How does an antibody grip a surface where long, positively charged arginines sit among small polar groups and a few hydrophobic side chains? Charges need partners, and polar groups that give up water need hydrogen bonds in return. That was the problem posed by this site on a helix-turn-helix domain protein from Planctomycetota. All the structures and binding outcomes here were computed, and none was measured.

The target sequence was: MPKLSQYLTIKEAAEYLGVSQNTLRNWGRDQKIPMHRNPINGYRLFRKSDLDEILNATGQPVTAKYGTKPR

The starting antibody Fv was: VH: EVQLQQSGVELVRAGSSVKMSCKASGYTFTDDSINWVKQRPGQGLEWIGYNYPGDGSTTYNEKFKGKTTLTVDKSSNTAYMQLRSLTSEDSAVYFCARTSEDPAIDAMDYWGQGTTLTVSS VL: DIQMTQIPSSLSASLGDRVSISCRASQDIEGDVNWYQQKPDGTIKLLIYFNKFLLSGVPSRFSGSGSGTDYSLTISNLEQEDIATYFCQQDFTSALTFGGGTKLEIK

Folding the sequences together gives this model.
């Protein structure tokens, strides 16, 4: 069973990728990245391994200080 | 208190343009999206698009992309919608609505009172 | 685009009744449905987000349920103030769409 410690909230995931929360939400809605919900509180969640795959695919990590992405 | 105050009733001639406003207060304007929603008399709701003031982006429903321009003025916490080439099909009530940045809600939690547009020949 | 079909389009009920409004999506939306109330004066407010979570201040007689493509809003113990039109809306995709609405009347 996956544990919640393997997931980031939308705020945490956006900071991790260096993009806005709005950008990340749209990526999830556009099925560019798996987007989940915590069944207890309804929070949007992202699996850290899926975020790491995005970073690896770009060949360069995107940090919060340098993150700007098209939607 | 979150409030979205919309501009008043508009009566305009067909073929012209109109620009209506939605002034936000009670929250950080750059944190949340402002959506625009159309309702013709006796009909349901149609999503037009939104601005995200935080990064200046705009997303349109493809149906409205050639009809509307959505802008924001961060200095006055105001969102604007311009409709061009007006026809009777554009006569409707137009709402602005905030999408909450709350990680759970992620829905249009506060709505303006609506702006009624009547397009005359 | 995801089509949201609401049934019924109108509904007449008595005070104290329990009513349910159905919303069917044209594809699985994984519970990404919100419910809105439009009062007769035209004002709109959010009632329920993510299928089953009540917005703070919404009476507990409102509830949401369903999964997959089939969702419903239930109002128990109807009150006069519940006279309104109710809309479902999906946000599973970025092309947001609403159901056609259900007008609730108290007879």
């Amino acid at each position: 069973m996956p544990k919640l410690s393997q997931y980031l909230t939308i705020k945490e995931a956006a900071e991790y990728l260096g993009v806005s929360q709005n950008t990340l939400r749209n990526w999830g809605r556009d099925q560019k990245i798996p987007m989940h919900r915590n069944p207890i509180n309804g929070y949007r969640l992202f699996r850290k391994s899926d975020l790491d795959e995005i970073l690896n695919a770009t060949g360069q990590p995107v940090t919060a200080k340098y993150g700007t992405k098209p939607r | 208190e979150v409030q979205l105050q919309q501009s008043g009733v508009e009566l305009v001639r067909a073929g012209s343009s109109v620009k209506m406003s939605c002034k936000a207060s009670g929250y950080t304007f750059t944190d949340d999206s402002i959506n625009w929603v159309k309702q013709r008399p006796g009909q349901g709701l149609e999503w037009i698009g939104y601005n995200y003031p935080g990064d200046g982006s705009t997303t349109y429903n493809e149906k409205f992309k050639g009809k509307t321009t959505l802008t924001v003025d961060k200095s006055s916490n105001t969102a604007y919608m311009q409709l061009r080439s007006l026809t009777s099909e554009d006569s409707a009530v137009y709402f602005c609505a905030r999408t909450s940045e709350d990680p759970a809600i992620d829905a249009m939690d506060y709505w303006g009172q609506g702006t009624t547009l009547t397009v005359s020949s | 685009d995801i089509q949201m079909t609401q049934i019924p389009s109108s509904l007449s009920a008595s005070l104290g009744d329990r009513v349910s409004i159905s919303c069917r999506a044209s594809q699985d939306i994984e519970g990404d449905v919100n419910w809105y109330q439009q009062k007769p004066d035209g004002t709109i407010k959010l009632l329920i987000y993510f299928n089953k979570f009540l917005l703070s201040g919404v009476p507990s007689r409102f509830s949401g349920s369903g999964s997959g493509t089939d969702y419903s809003l239930t109002i128990s113990n109807l009150e006069q103030e519940d006279i309104a039109t109710y809309f479902c809306q999906q946000d599973f995709t970025s092309a947001l769409t609403f159901g056609g609405g259900t007008k609730l009347e108290i007879k």

Numbering runs sequentially along each chain. Antibody residues are marked heavy or light, and all others belong to the target.

At the start, heavy CDR-H2 met the target's Ser20, Asn22 and Asn26. CDR-H3 lay against Tyr43, and CDR-L2 against the loop around Asn41. Aspartates from both chains paired with Arg25, Arg29, Arg37 and Arg44. Each variant was built on, and compared with, the best design so far, which I will call the reference.

## Light Phe92Tyr

Light Phe92Tyr, in CDR-L3, left predicted binding about the same. The phenylalanine had only grazed Arg29 and Gln31, while the tyrosine hydrogen-bonded to Gln31. A bond at the rim may gain little over one to water. The reference stayed.

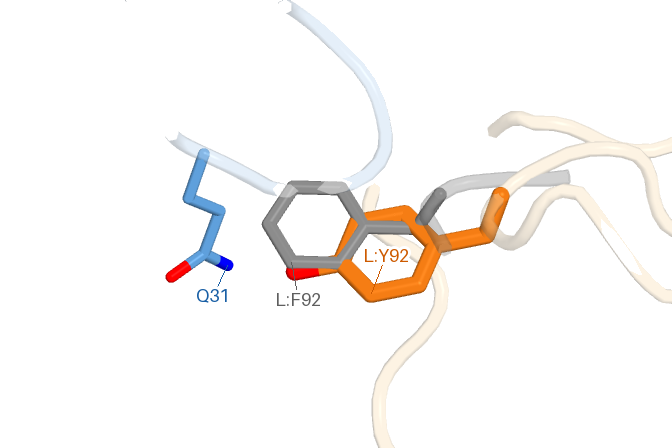
Light Phe92Tyr is shown near Gln31, with the old side chain gray, the new one orange and target residues blue. In every panel, a dashed line is a polar contact in that particular model; the description keeps to bonds found in a majority of the models.

## Heavy Ser57Asn, light Phe53Val and Ser94Leu

Together, heavy Ser57Asn, light Phe53Val and light Ser94Leu were predicted to diminish binding. In the reference, heavy Ser57 brushed Asn22, light Phe53 rested on Ile40, Asn41 and Gly42, and light Ser94 hydrogen-bonded to Asp30. The variant could not be placed reliably, so there were no new contacts to read and no single edit to blame. All were dropped.

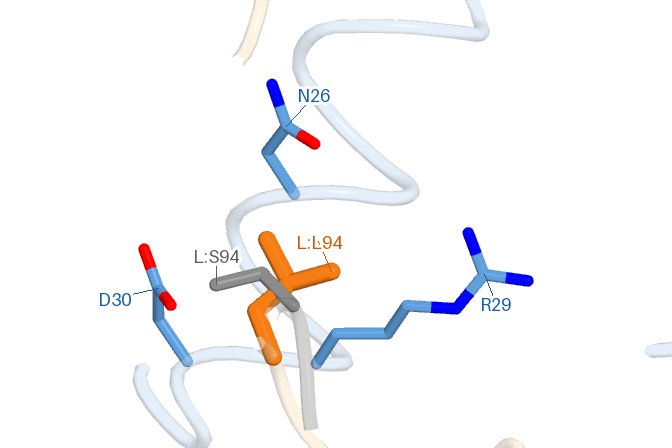
Light Ser94Leu is shown with the target's Asn26, Arg29 and Asp30.

## Light Phe53Glu

Predicted binding fell with light Phe53Glu, in CDR-L2. Again the model found no dependable arrangement. The ring had covered an uncharged stretch of target loop, from Ile40 to Gly42, which probably suits a broad hydrophobic face better than a carboxylate. The phenylalanine stayed.

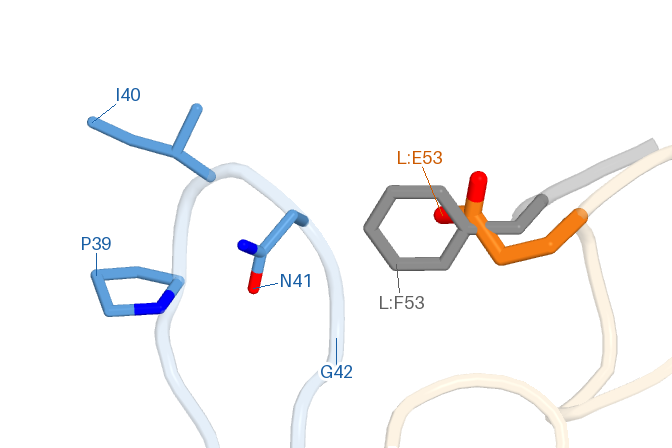
Light Phe53Glu is shown beside the target's Pro39, Ile40, Asn41 and Gly42.

## Light Asp32Glu

Light Asp32Glu, in CDR-L1, was predicted to boost binding. The aspartate had formed a salt bridge with Arg37. The glutamate kept it and also reached Arg44, which light Asp91 released. One extra methylene apparently let the same charge serve both arginines. This variant became the reference.

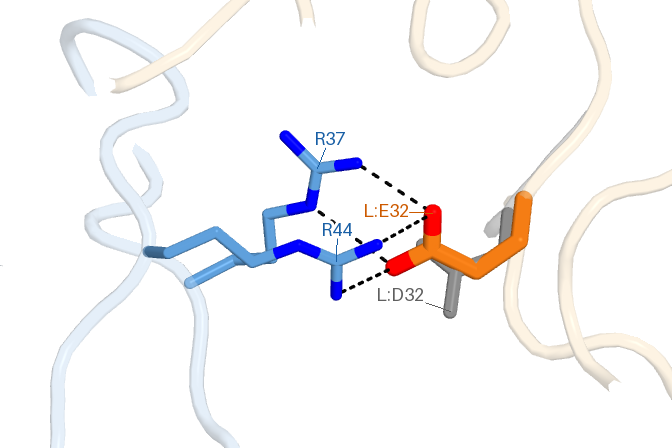
Light Asp32Glu is shown with the target's Arg37 and Arg44.

## Light Ser94Thr

With light Ser94Thr, predicted binding held steady. Both residues hydrogen-bonded to Asp30, so the hydroxyl kept its role and the added methyl brought no evident benefit. The edit was not kept.

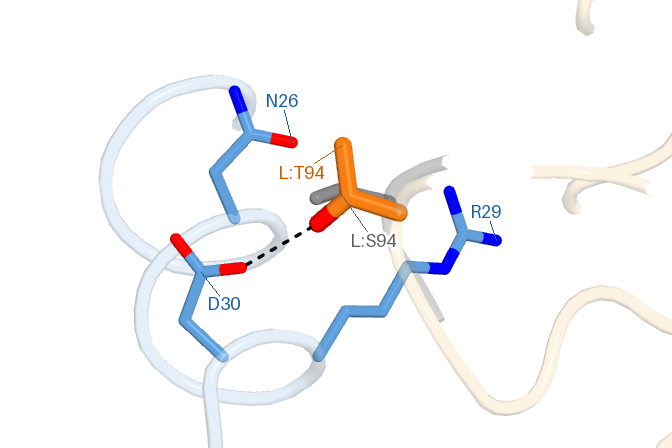
Light Ser94Thr is shown near the target's Asn26, Arg29 and Asp30.

## Light Phe92Tyr on the new reference

Tried alongside light Glu32, light Phe92Tyr made no appreciable difference to predicted binding. This time the tyrosine, like the phenylalanine, merely skimmed Arg29 and Gln31. Its earlier hydrogen bond did not recur, and the reference stood.

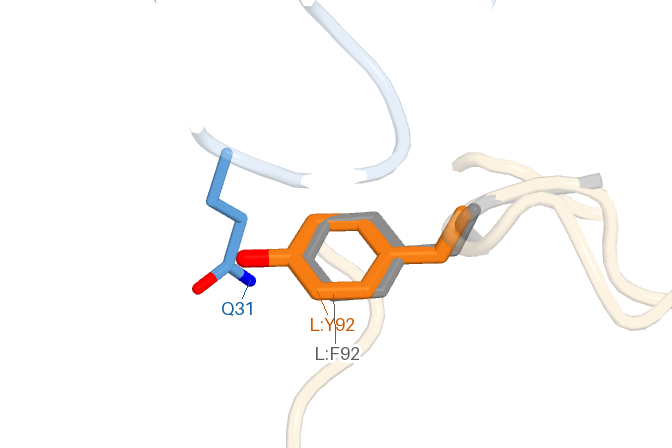
Light Phe92Tyr is shown beside the target's Gln31.

## Light Phe92Thr

Light Phe92Thr was predicted to diminish binding. The ring's faint contacts with Arg29 and Gln31 did not explain this, and the variant's placement was too uncertain to help. Since tyrosine was tolerated, an aromatic ring here may support the antibody's own loop. The edit was dropped.

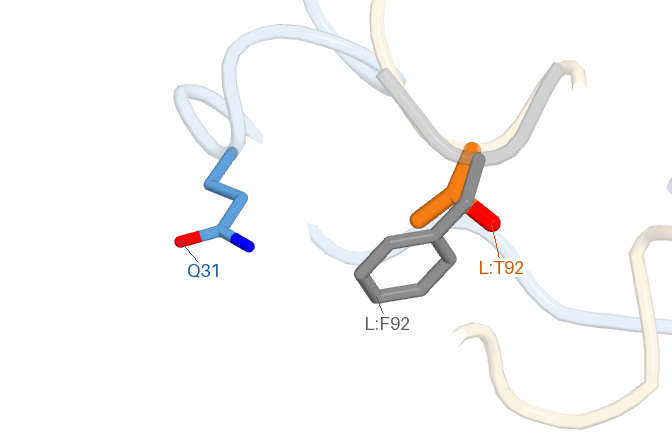
Light Phe92Thr is shown beside the target's Gln31.

## Heavy Glu101Phe

A boost in binding was predicted for heavy Glu101Phe, in CDR-H3. The glutamate had scarcely reached Gln21, whereas the ring settled against Ile10, Gln21, Asn22 and Arg25. Even polar side chains have carbon stems that a ring can cover. That new surface seemingly outweighed packing lost elsewhere, including heavy Tyr52 against Ser20. This became the reference.

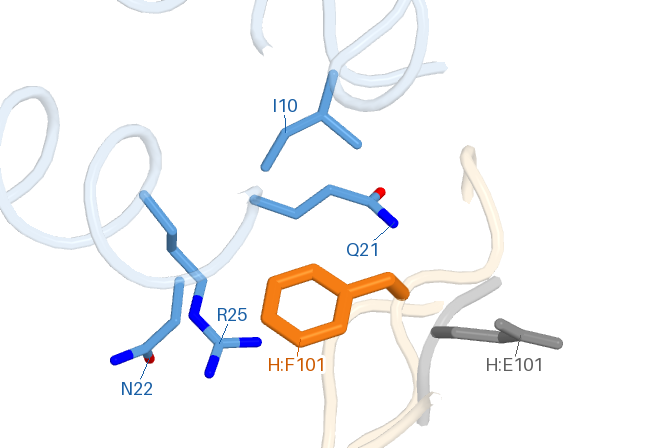
Heavy Glu101Phe is shown among the target's Ile10, Gln21, Asn22 and Arg25.

## Heavy Asp106Glu

Heavy Asp106Glu, also in CDR-H3, was predicted to diminish binding sharply. The aspartate had paired with Arg25, Arg29 and Arg44. The glutamate kept Arg25 and Arg44 but lost Arg29, and heavy Phe101 came away from Ile10. With the charge unchanged, the likely trouble was length: the longer side chain may have crowded the arginines and disturbed the loop. The aspartate stayed.

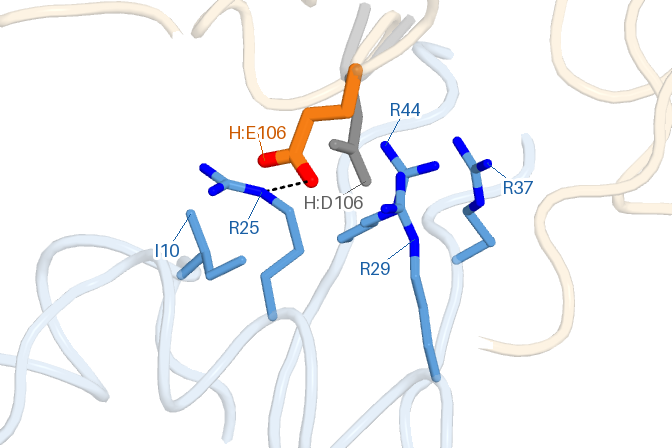
Heavy Asp106Glu is shown with the target's Ile10, Arg25, Arg29, Arg37 and Arg44.

## Heavy Ser57Thr, Pro103Ile and Asp106Gly

Predicted binding dropped steeply when heavy Ser57Thr, Pro103Ile and Asp106Gly were combined. Heavy Thr57 lost the serine's hydrogen bond to Asn22. Heavy Ile103 still lay on Tyr43 but traded the proline's backbone bond with Arg44 for one to Arg37. Heavy Gly106 offered the arginines no steady contact, and the antibody shifted on the target. Losing that charge was a plausible cause, though the edits could not be separated. None was kept.

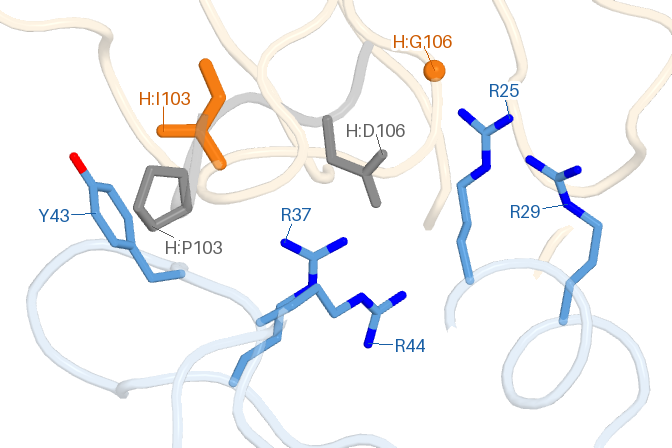
Heavy Pro103Ile and Asp106Gly are shown with the target's Arg25, Arg29, Arg37, Tyr43 and Arg44.

## Heavy Thr58Ala, light Asp91Asn and Ser94Thr

Heavy Thr58Ala, light Asp91Asn and light Ser94Thr were jointly predicted to boost binding. Heavy position 58 had no lasting target contact before or after. Light Asn91 kept the backbone bond to Arg29 and replaced the salt bridge with a hydrogen bond, while light Thr94 let go of Asp30.

CDR-H3 also rearranged. The backbone bond with Arg44 passed from heavy Pro103 to heavy Ala104, and the one to Arg37 from heavy Ala104 to heavy Ile105, which now packed against Tyr43. Heavy Asp106 released Arg29, so that salt bridge was not indispensable. The loop may have seated better, but no single edit could be credited. All three entered the reference.

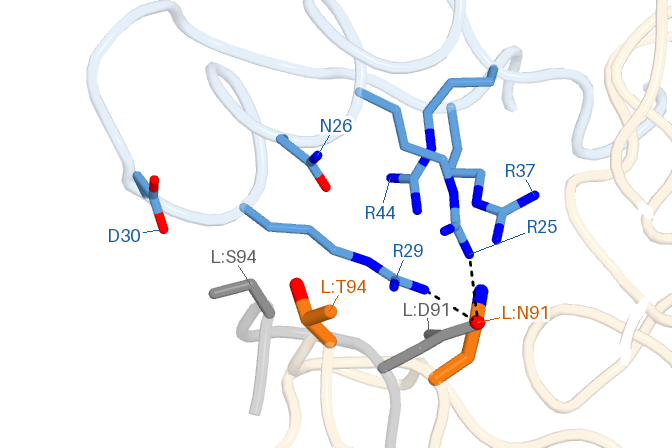
Light Asp91Asn and Ser94Thr are shown with the target's Arg25, Asn26, Arg29, Asp30, Arg37 and Arg44.

## Heavy Ser57Asp

For heavy Ser57Asp, in CDR-H2, the prediction was diminished binding. The serine had hydrogen-bonded to Asn22, which the aspartate only brushed, and CDR-H3 slipped back to its earlier backbone bonds. A small neutral hydroxyl seemed the better partner for this amide, and it was retained.

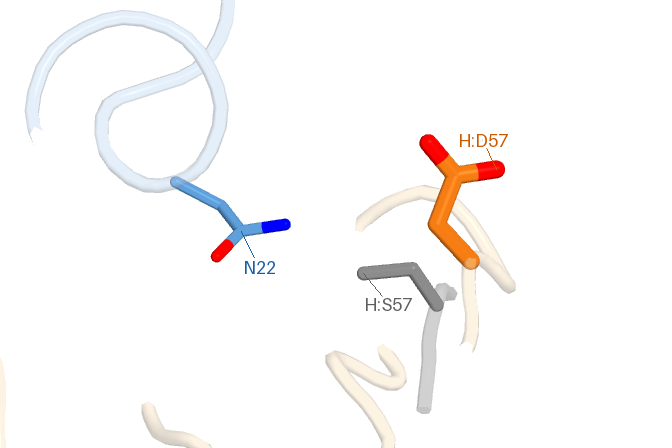
Heavy Ser57Asp is shown beside the target's Asn22.

## Light Tyr49Asn

The framework edit light Tyr49Asn lowered predicted binding. The tyrosine had hydrogen-bonded to the backbone of Asn41 and lain against Gly42. The shorter asparagine did neither and only grazed Arg37, while heavy Ile105 lost its hold on Arg37 and Tyr43. It probably lacked the bulk to fill this space, and the reference stood.

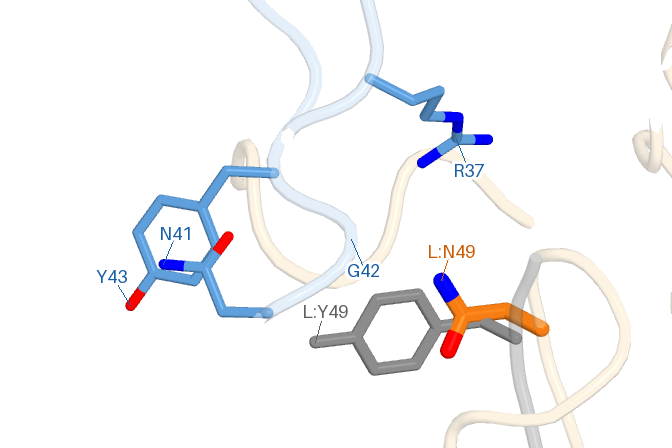
Light Tyr49Asn is shown with the target's Arg37, Asn41, Gly42 and Tyr43.

## Heavy Phe101Glu

The reversal heavy Phe101Glu was predicted to diminish binding. The glutamate formed a salt bridge with Arg25 but gave up the ring's packing on Ile10, Gln21 and Arg25. Covering this patch apparently mattered more than adding a charge pair, so the phenylalanine stayed.

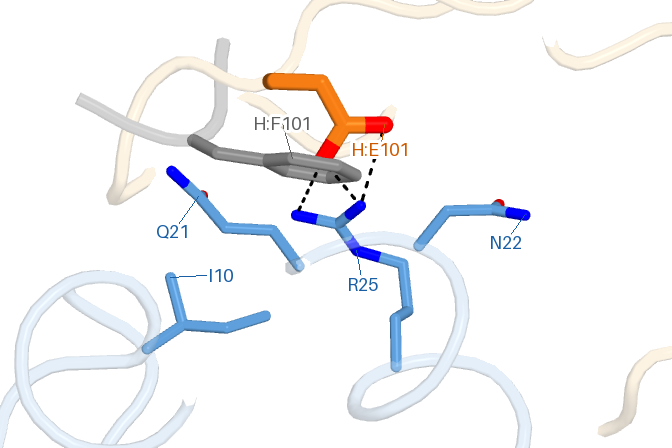
Heavy Phe101Glu is shown among the target's Ile10, Gln21, Asn22 and Arg25.

## Light Tyr49Met

Light Tyr49Met left predicted binding essentially unchanged. Methionine lost the hydrogen bond to Asn41 but still lay against Gly42. Set beside the asparagine result, this suggested that packing counted for more here than the hydroxyl did. The reference kept its tyrosine.

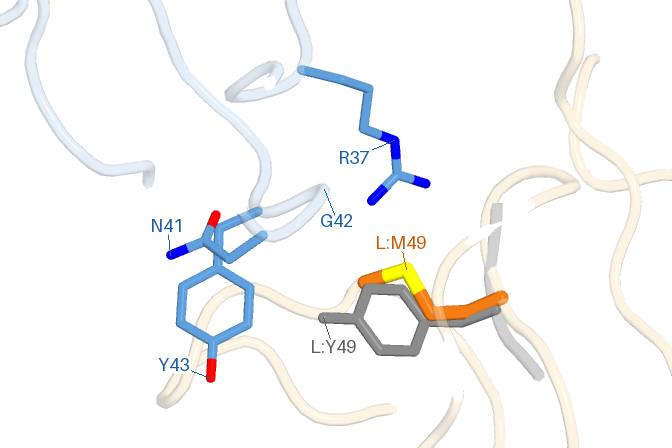
Light Tyr49Met is shown with the target's Arg37, Asn41, Gly42 and Tyr43.

## What this target wants

The best design carried heavy Thr58Ala and Glu101Phe with light Asp32Glu, Asp91Asn and Ser94Thr. It was predicted to bind far better than the start, with moderate confidence in the modelled interface.

Its sequence was: VH: EVQLQQSGVELVRAGSSVKMSCKASGYTFTDDSINWVKQRPGQGLEWIGYNYPGDGSATYNEKFKGKTTLTVDKSSNTAYMQLRSLTSEDSAVYFCARTSFDPAIDAMDYWGQGTTLTVSS VL: DIQMTQIPSSLSASLGDRVSISCRASQDIEGEVNWYQQKPDGTIKLLIYFNKFLLSGVPSRFSGSGSGTDYSLTISNLEQEDIATYFCQQNFTTALTFGGGTKLEIK

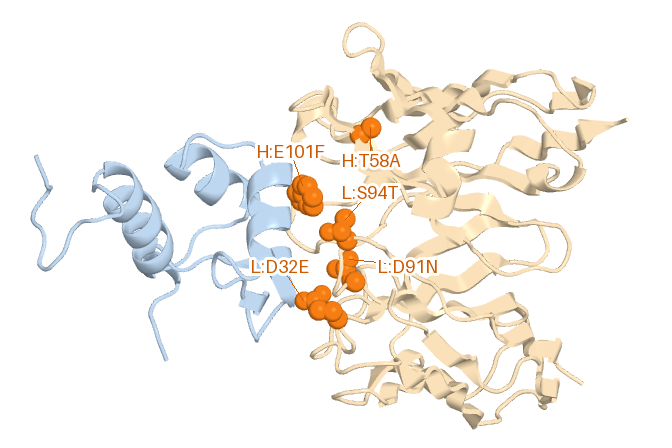
The final complex is shown with the target pale blue, the antibody pale orange and side chains that differ from the start as orange spheres.

The predictions favored acids of the right length at the target's arginines: glutamate at light 32 to span Arg37 and Arg44, and aspartate at heavy 106 for Arg25 and Arg44. A neutral asparagine at light 91 could serve Arg29, at least with its accompanying edits.

Elsewhere they favored packing: phenylalanine at heavy 101 over Ile10, Gln21 and Arg25, phenylalanine at light 53 on the loop from Pro39 to Gly42, and tyrosine or methionine at light 49 against Gly42. Serine suited heavy 57 beside Asn22, and the best design held CDR-H3 against Tyr43 through backbone bonds to Arg37 and Arg44.

They disfavored lengthening heavy Asp106 and putting small polar residues at light 49 or 92. And for all the arginines at this site, they disfavored acids at heavy 57, heavy 101 and light 53.